The target is a DUF6894 domain-containing protein from Bradyrhizobium.

Target sequence: MPRYYFDSRDNEKFVSDEIGVEVASLQEVKTLASTAMAELARDVLPGSVARRLAIEVRDEFGLLLSVCLRFEIEPARQIT

Starting nanobody, numbered sequentially along the chain: EVQLLESGGGLVQAGDSLRLSCAASGRTDSIYTMGWFRQAPGKEREFVAAIKRIAGITYYADSVKGRFTISRDNAKNTVYLQMNSLKPEDTAIYYCAASSSFLIRNVDDENNYDYWGQGTQVTVSS

This is the structural model for those sequences.
Amino acid sequence: MPRYYFDSRDNEKFVSDEIGVEVASLQEVKTLASTAMAELARDVLPGSVARRLAIEVRDEFGLLLSVCLRFEIEPARQIT
Amino acid sequence: EVQLLESGGGLVQAGDSLRLSCAASGRTDSIYTMGWFRQAPGKEREFVAAIKRIAGITYYADSVKGRFTISRDNAKNTVYLQMNSLKPEDTAIYYCAASSSFLIRNVDDENNYDYWGQGTQVTVSS
Repeated sequence: MPRYYFDSRDNEKFVSDEIGVEVASLQEVKTLASTAMAELARDVLPGSVARRLAIEVRDEFGLLLSVCLRFEIEPARQIT
Repeated sequence: EVQLLESGGGLVQAGDSLRLSCAASGRTDSIYTMGWFRQAPGKEREFVAAIKRIAGITYYADSVKGRFTISRDNAKNTVYLQMNSLKPEDTAIYYCAASSSFLIRNVDDENNYDYWGQGTQVTVSS
């Protein structure tokens, strides 16, 4: 089975996945990356006012796909 | 199947440092969370620290924050617990644990871990 690596970004912080996961299909890769993003967001977003997250999936040929999340707290009214 | 082997325990004095290791073997690419629990004599087993494979997020029990550091050696499928400023209250059997669940919401719940090591004794004398 192909091996995929799930790197993560949290604003300026980058964490590489040096182990990887053997996954049989691209659909499973997307599911794993989306699940990883959901887990990361739950853990880091509370208390944030703005944040940019990514799960960057690599294979032997380089970057394959990214799951990205941009988080902002937007005031409902213009404020001073 | 996954096998976990702890090492690095021993007898030390208060204020000393000690590093525990947990080597995983078998189907280690299915492991998403590894952690450490400890059990002192006459007490229930309690959470110490965990590290998630994806994003490298670490978690600590309040009693060890700032003193203990969990880390992972990607090349060796090994997780470490660096224990600094040890206290007599840290005396316990330390167990390595691993979960094959891709998503764990409560890393401090021992019931979420599928694999367990046999434990290594840490004794901190005053």

All structures and binding effects described here are computed, not measured.

The first candidate changes the binder's G to F at position 56, in CDR2, and L to A at position 103, in CDR3. It is predicted to bind about as well as the starting design, which remains the current lead. Neither docks reliably, so their contacts cannot be compared.

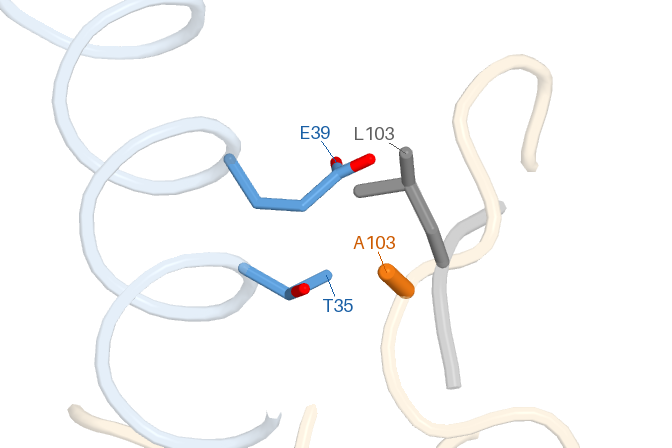
L to A at position 103, with the old side chain gray, the new one orange, and target T35 and E39 blue. Each close-up shows one of several predicted models, with close polar atoms joined by dashes; some don't hold up in repeat predictions, and the text doesn't count them.

Changing F to W at position 102, in CDR3, leaves predicted binding about the same. The binding mode is as uncertain with the larger aromatic ring as with the smaller, and F102 stays.

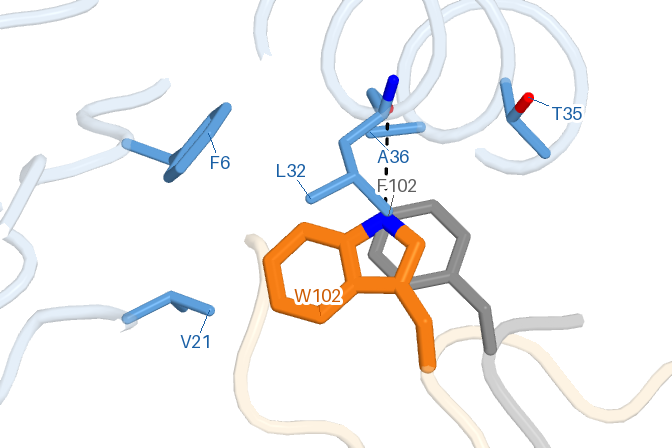
F to W at position 102, with target F6, V21, L32, T35 and A36.

K to N at position 52, in CDR2, is disfavored by the calculation and dropped. A long, positive side chain becomes a short, neutral amide, but without a dependable model of either complex, no contact explains the loss.

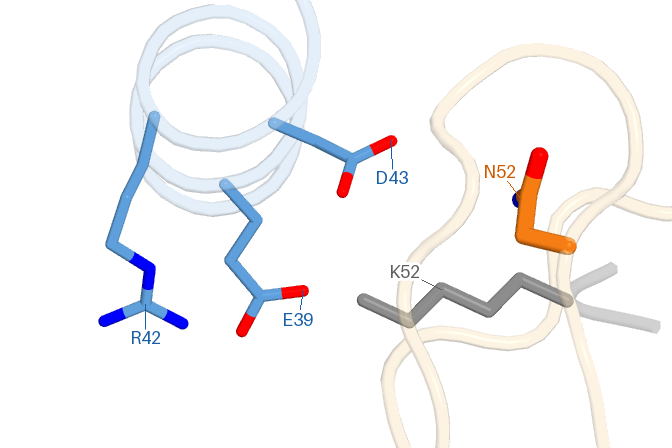
K to N at position 52, with target E39, R42 and D43.

With R to K at position 53, in CDR2, the nanobody is predicted to bind far better. A credible complex now emerges, in which K53 forms a salt bridge with target E18. Both side chains are positive, so charge alone cannot be the reason; lysine's compact amine may fit where arginine's broad guanidinium group does not. This candidate becomes the current lead.

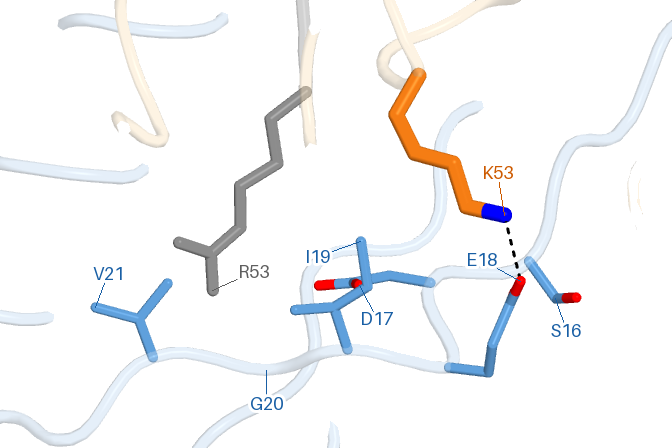
R to K at position 53, with target residues S16 through V21.

The next candidate combines I to M at position 31, in CDR1, with I to L at position 57, in CDR2, and is predicted to bind better. Residue 31 only grazes target I19 in both designs, while residue 57 rests against target L40 and V44 in both. Leucine's branching may suit that hydrophobic helix surface, but the contacts do not reveal which change helps. Both join K53 in the current lead.

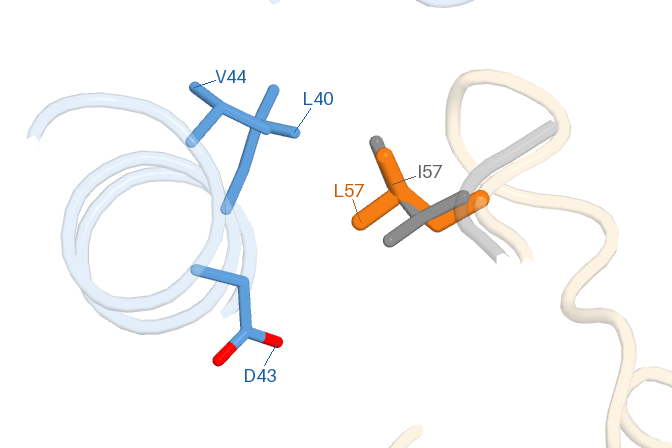
I to L at position 57, with target L40, D43 and V44.

D to N at position 114, in CDR3, is strongly disfavored by the calculation. D114 has no consistent contact with the target, yet replacing its carboxylate with an amide leaves the docking uncertain. It may help shape the binder's own loop, although the interface offers no evidence for this. D114 is kept.

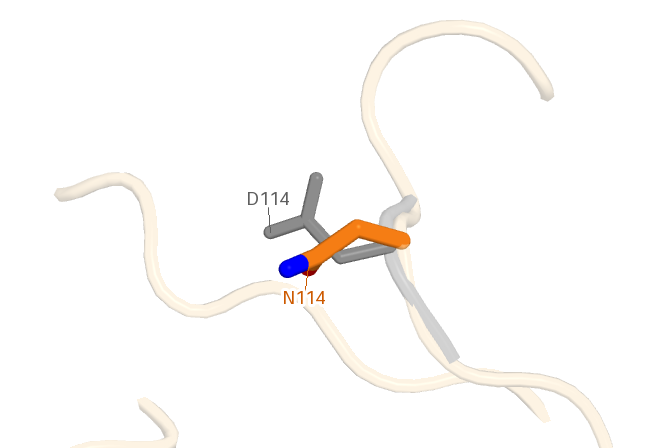
D to N at position 114, overlaid on the earlier design's pose, with no target residue near enough to draw.

Two CDR3 changes, I to L at position 104 and R to E at position 105, give a candidate predicted to bind far worse. Residue 104 skims target E39 either way. R105 makes a backbone hydrogen bond to target R42 despite their like charges; E105 loses that bond and brings its negative charge near target E39.

Elsewhere, binder K52 trades its proximity to target R42 for a salt bridge with E39, and binder L57 gains contact with target D43. However, binder K53 loses its packing against target V15 and its hydrogen bond to the S16 backbone. The losses apparently outweigh the new charge pair, and neither change is kept.

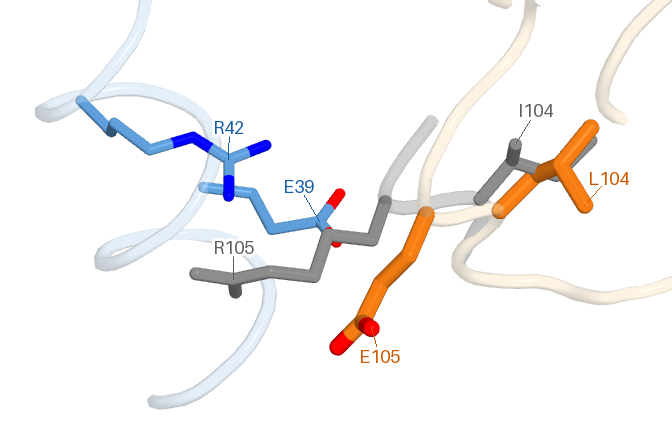
R to E at position 105 and I to L at position 104, with target E39 and R42.

L to M at position 103 is predicted to bind worse. L103 sits against T35 and A36 on the target helix, whereas M103 lies against E39. Binder K53 also shifts its packing from target V15 to I19, and binder L57 from target V44 to D43. Branched leucine probably seats the loop better than flexible methionine, and it stays.

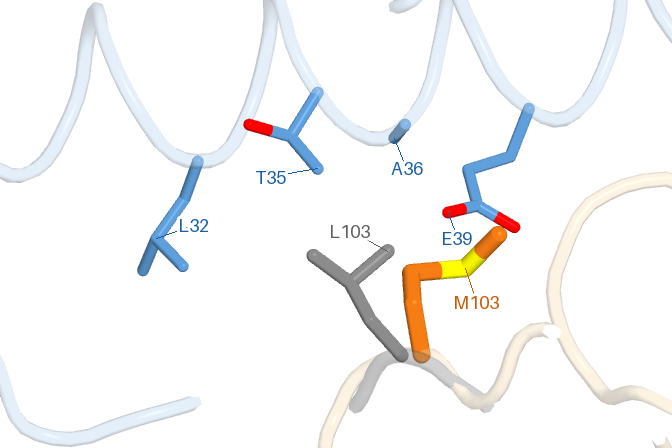
L to M at position 103, with target L32, T35, A36 and E39.

Pairing M to A at position 31 with S to R at position 101, in CDR3, makes little difference to the calculation. Alanine brushes target I19 as methionine does, and neither residue at 101 engages the target steadily, so the added charge finds no lasting partner there. The current lead stands.

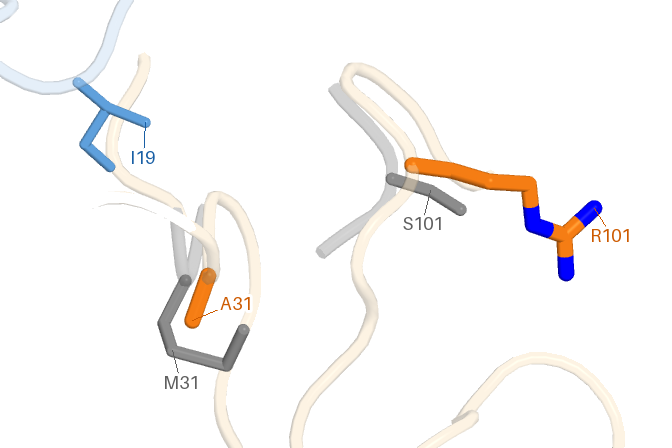
M to A at position 31 and S to R at position 101, with target I19.

M to A at position 31 next accompanies D to E at position 108, in CDR3, and predicted binding is essentially unchanged. The faint contact with target I19 persists, while the longer acid at 108, like the shorter, makes no stable target contact. Neither change is adopted.

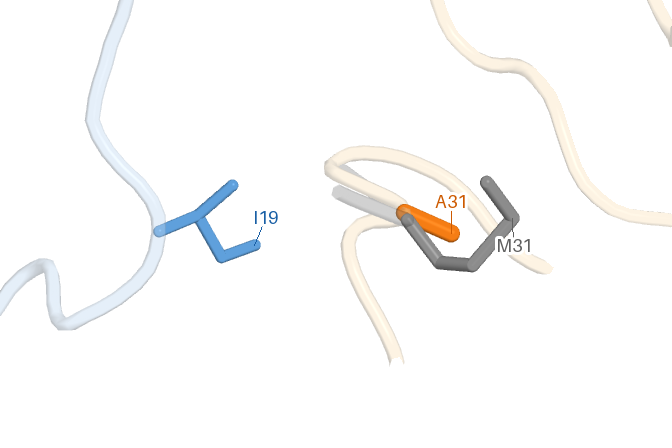
M to A at position 31, with target I19.

Within CDR1, D to N at position 29 together with M to A at position 31 is neither favored nor disfavored. Residue 29 loses its marginal contact with target I19, residue 31 retains its own, and binder L103 gains packing against target E39. These small adjustments appear to matter little, and the current lead is retained.

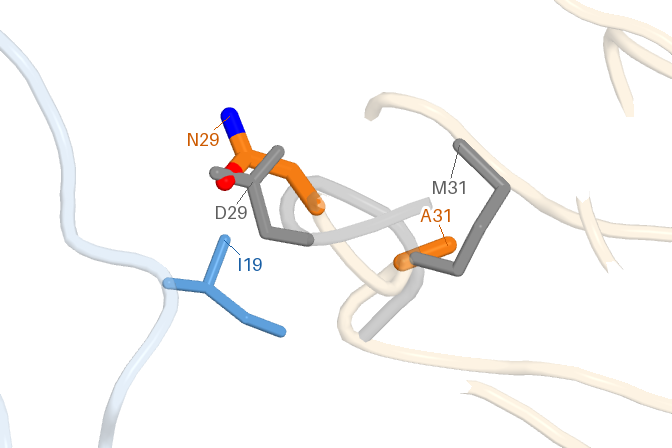
D to N at position 29 and M to A at position 31, with target I19.

A candidate with Y to R at position 59, in CDR2, and R to K at position 105 is predicted to bind far worse. Y59 both hydrogen-bonds to and lies against target D43. Arginine could in principle pair with that acid, but R59 makes no steady contact. K105 loses the backbone hydrogen bond to target R42, and binder K53 and L57 lose their packing against target V15 and V44, respectively. Either change could be responsible, and both are discarded.

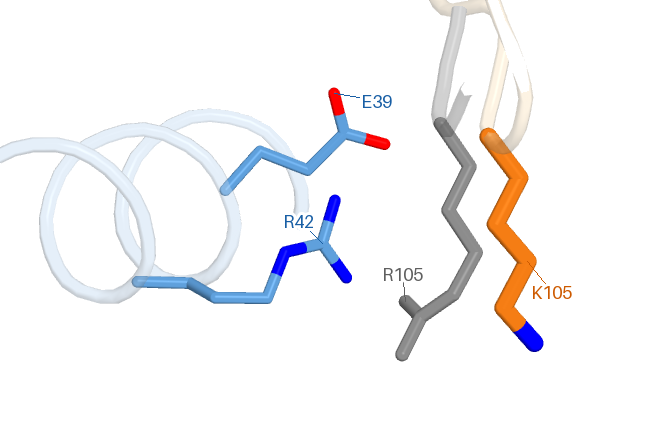
R to K at position 105, with target E39 and R42.

S to G at position 30, in CDR1, with F to Y at position 102 is strongly disfavored by the calculation. In the current lead, S30 hardly meets target I19, while F102 nestles among target F6, V21, L32 and A36. The candidate has no reliable binding mode. A hydroxyl may be costly to bury in this nonpolar patch, or glycine may loosen CDR1; the two effects cannot be separated. Neither change is carried forward.

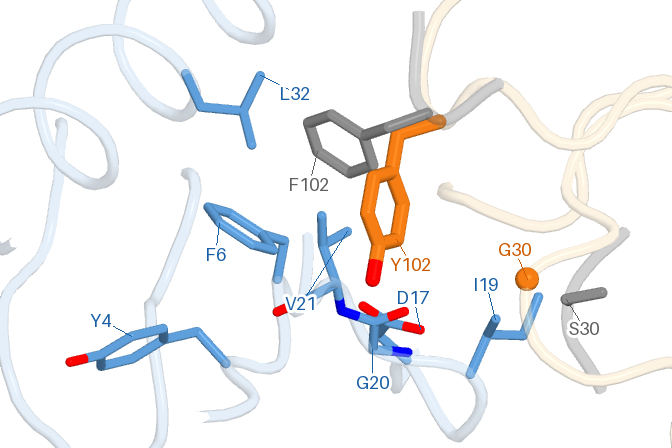
F to Y at position 102 and S to G at position 30, overlaid on the earlier design's pose, with target residues including F6, I19, V21 and L32.

N to D at position 111, in CDR3, is predicted to bind about equally well. Neither the amide nor the acid holds a contact with the target, which may explain why the extra charge is tolerated. N111 remains.

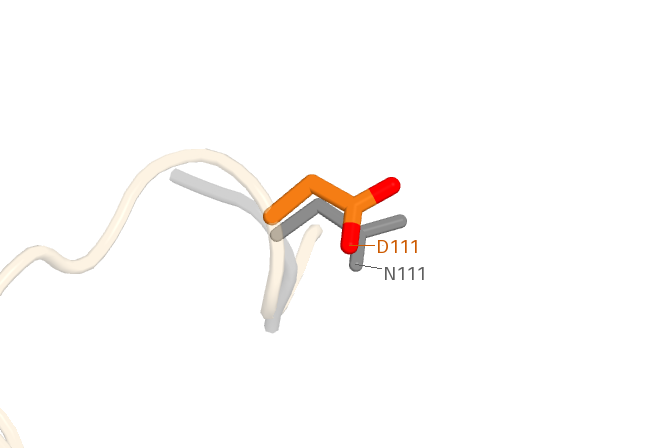
N to D at position 111, with no target residue near enough to draw.

Combining K to N at position 52 with L to T at position 57 yields a candidate predicted to bind far worse. Removing the positive charge near target R42 might seem helpful, but the same change was disfavored alone in the starting design. Small, polar threonine is also likely to cover target L40 and V44 less well than leucine. The complex becomes too uncertain to apportion the loss, and both changes are rejected.

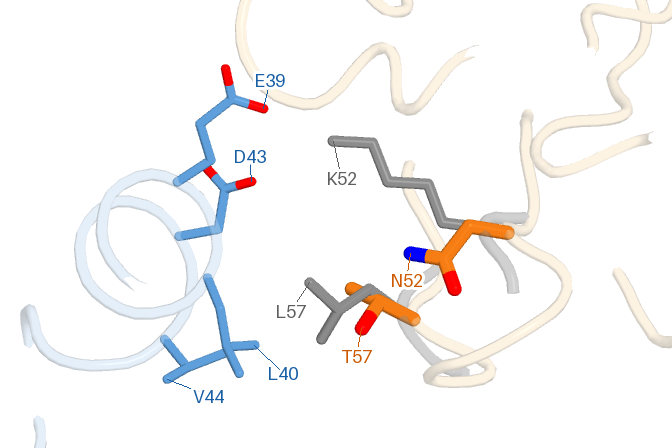
L to T at position 57 and K to N at position 52, overlaid on the earlier design's pose, with target E39, L40, D43 and V44.

In CDR2, I to H at position 54 plus Y to T at position 59 is heavily disfavored by the calculation. I54 lightly touches target F6, S8 and I55, where a polar imidazole may fit poorly, and threonine probably lacks tyrosine's reach toward target D43. Both explanations are tentative because the candidate does not dock convincingly. The current lead is unchanged.

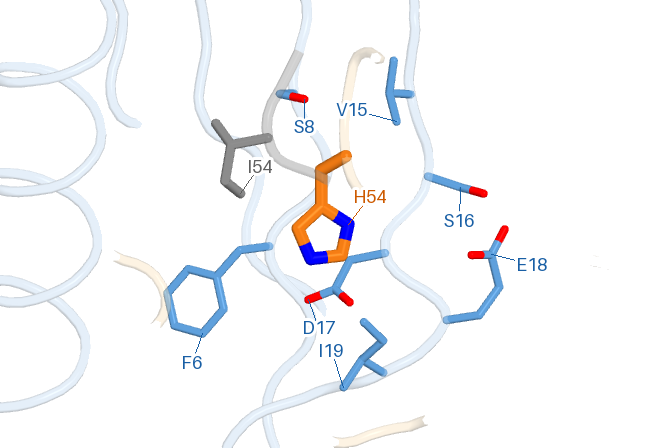
I to H at position 54, overlaid on the earlier design's pose, with target residues including F6, S8 and V15.

The best design overall carries I to M at position 31, R to K at position 53 and I to L at position 57. It is predicted to bind far better than the start, with moderate confidence in the modelled interface.

Final sequence: EVQLLESGGGLVQAGDSLRLSCAASGRTDSMYTMGWFRQAPGKEREFVAAIKKIAGLTYYADSVKGRFTISRDNAKNTVYLQMNSLKPEDTAIYYCAASSSFLIRNVDDENNYDYWGQGTQVTVSS

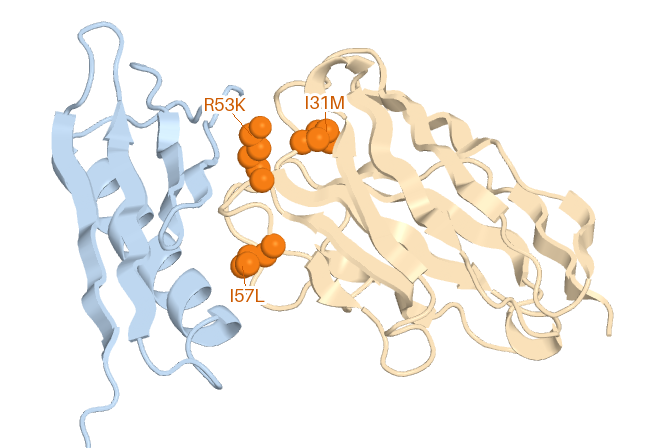
The whole final complex, with the target pale blue, the binder pale orange and side chains that differ from the start as orange spheres.

Against this target, the predictions most clearly favor lysine at binder position 53, where it pairs with target E18, lies along V15 and hydrogen-bonds to the S16 backbone. They also favor nonpolar side chains at three sites: F102 in the patch formed by target F6, V21, L32 and A36, L103 against target T35 and A36, and L57 against target L40 and V44. Hydrogen bonds complete the modelled interface, linking binder Y59 to target D43, binder R105 to target R42, binder Y32 to target D17 and G20, and binder A55 to target S8 and K13. Y32 and A55 are untested by any change.

The calculations tolerate the changes tried at binder positions 29, 101, 108 and 111, and alanine at 31, without rewarding them. They argue against asparagine at 52 or 114 and methionine at 103. On the less specific evidence of paired changes, they also argue against more polar residues at 54, 57 and 102, and against replacing Y59 or R105, even though R105 sits near a like charge.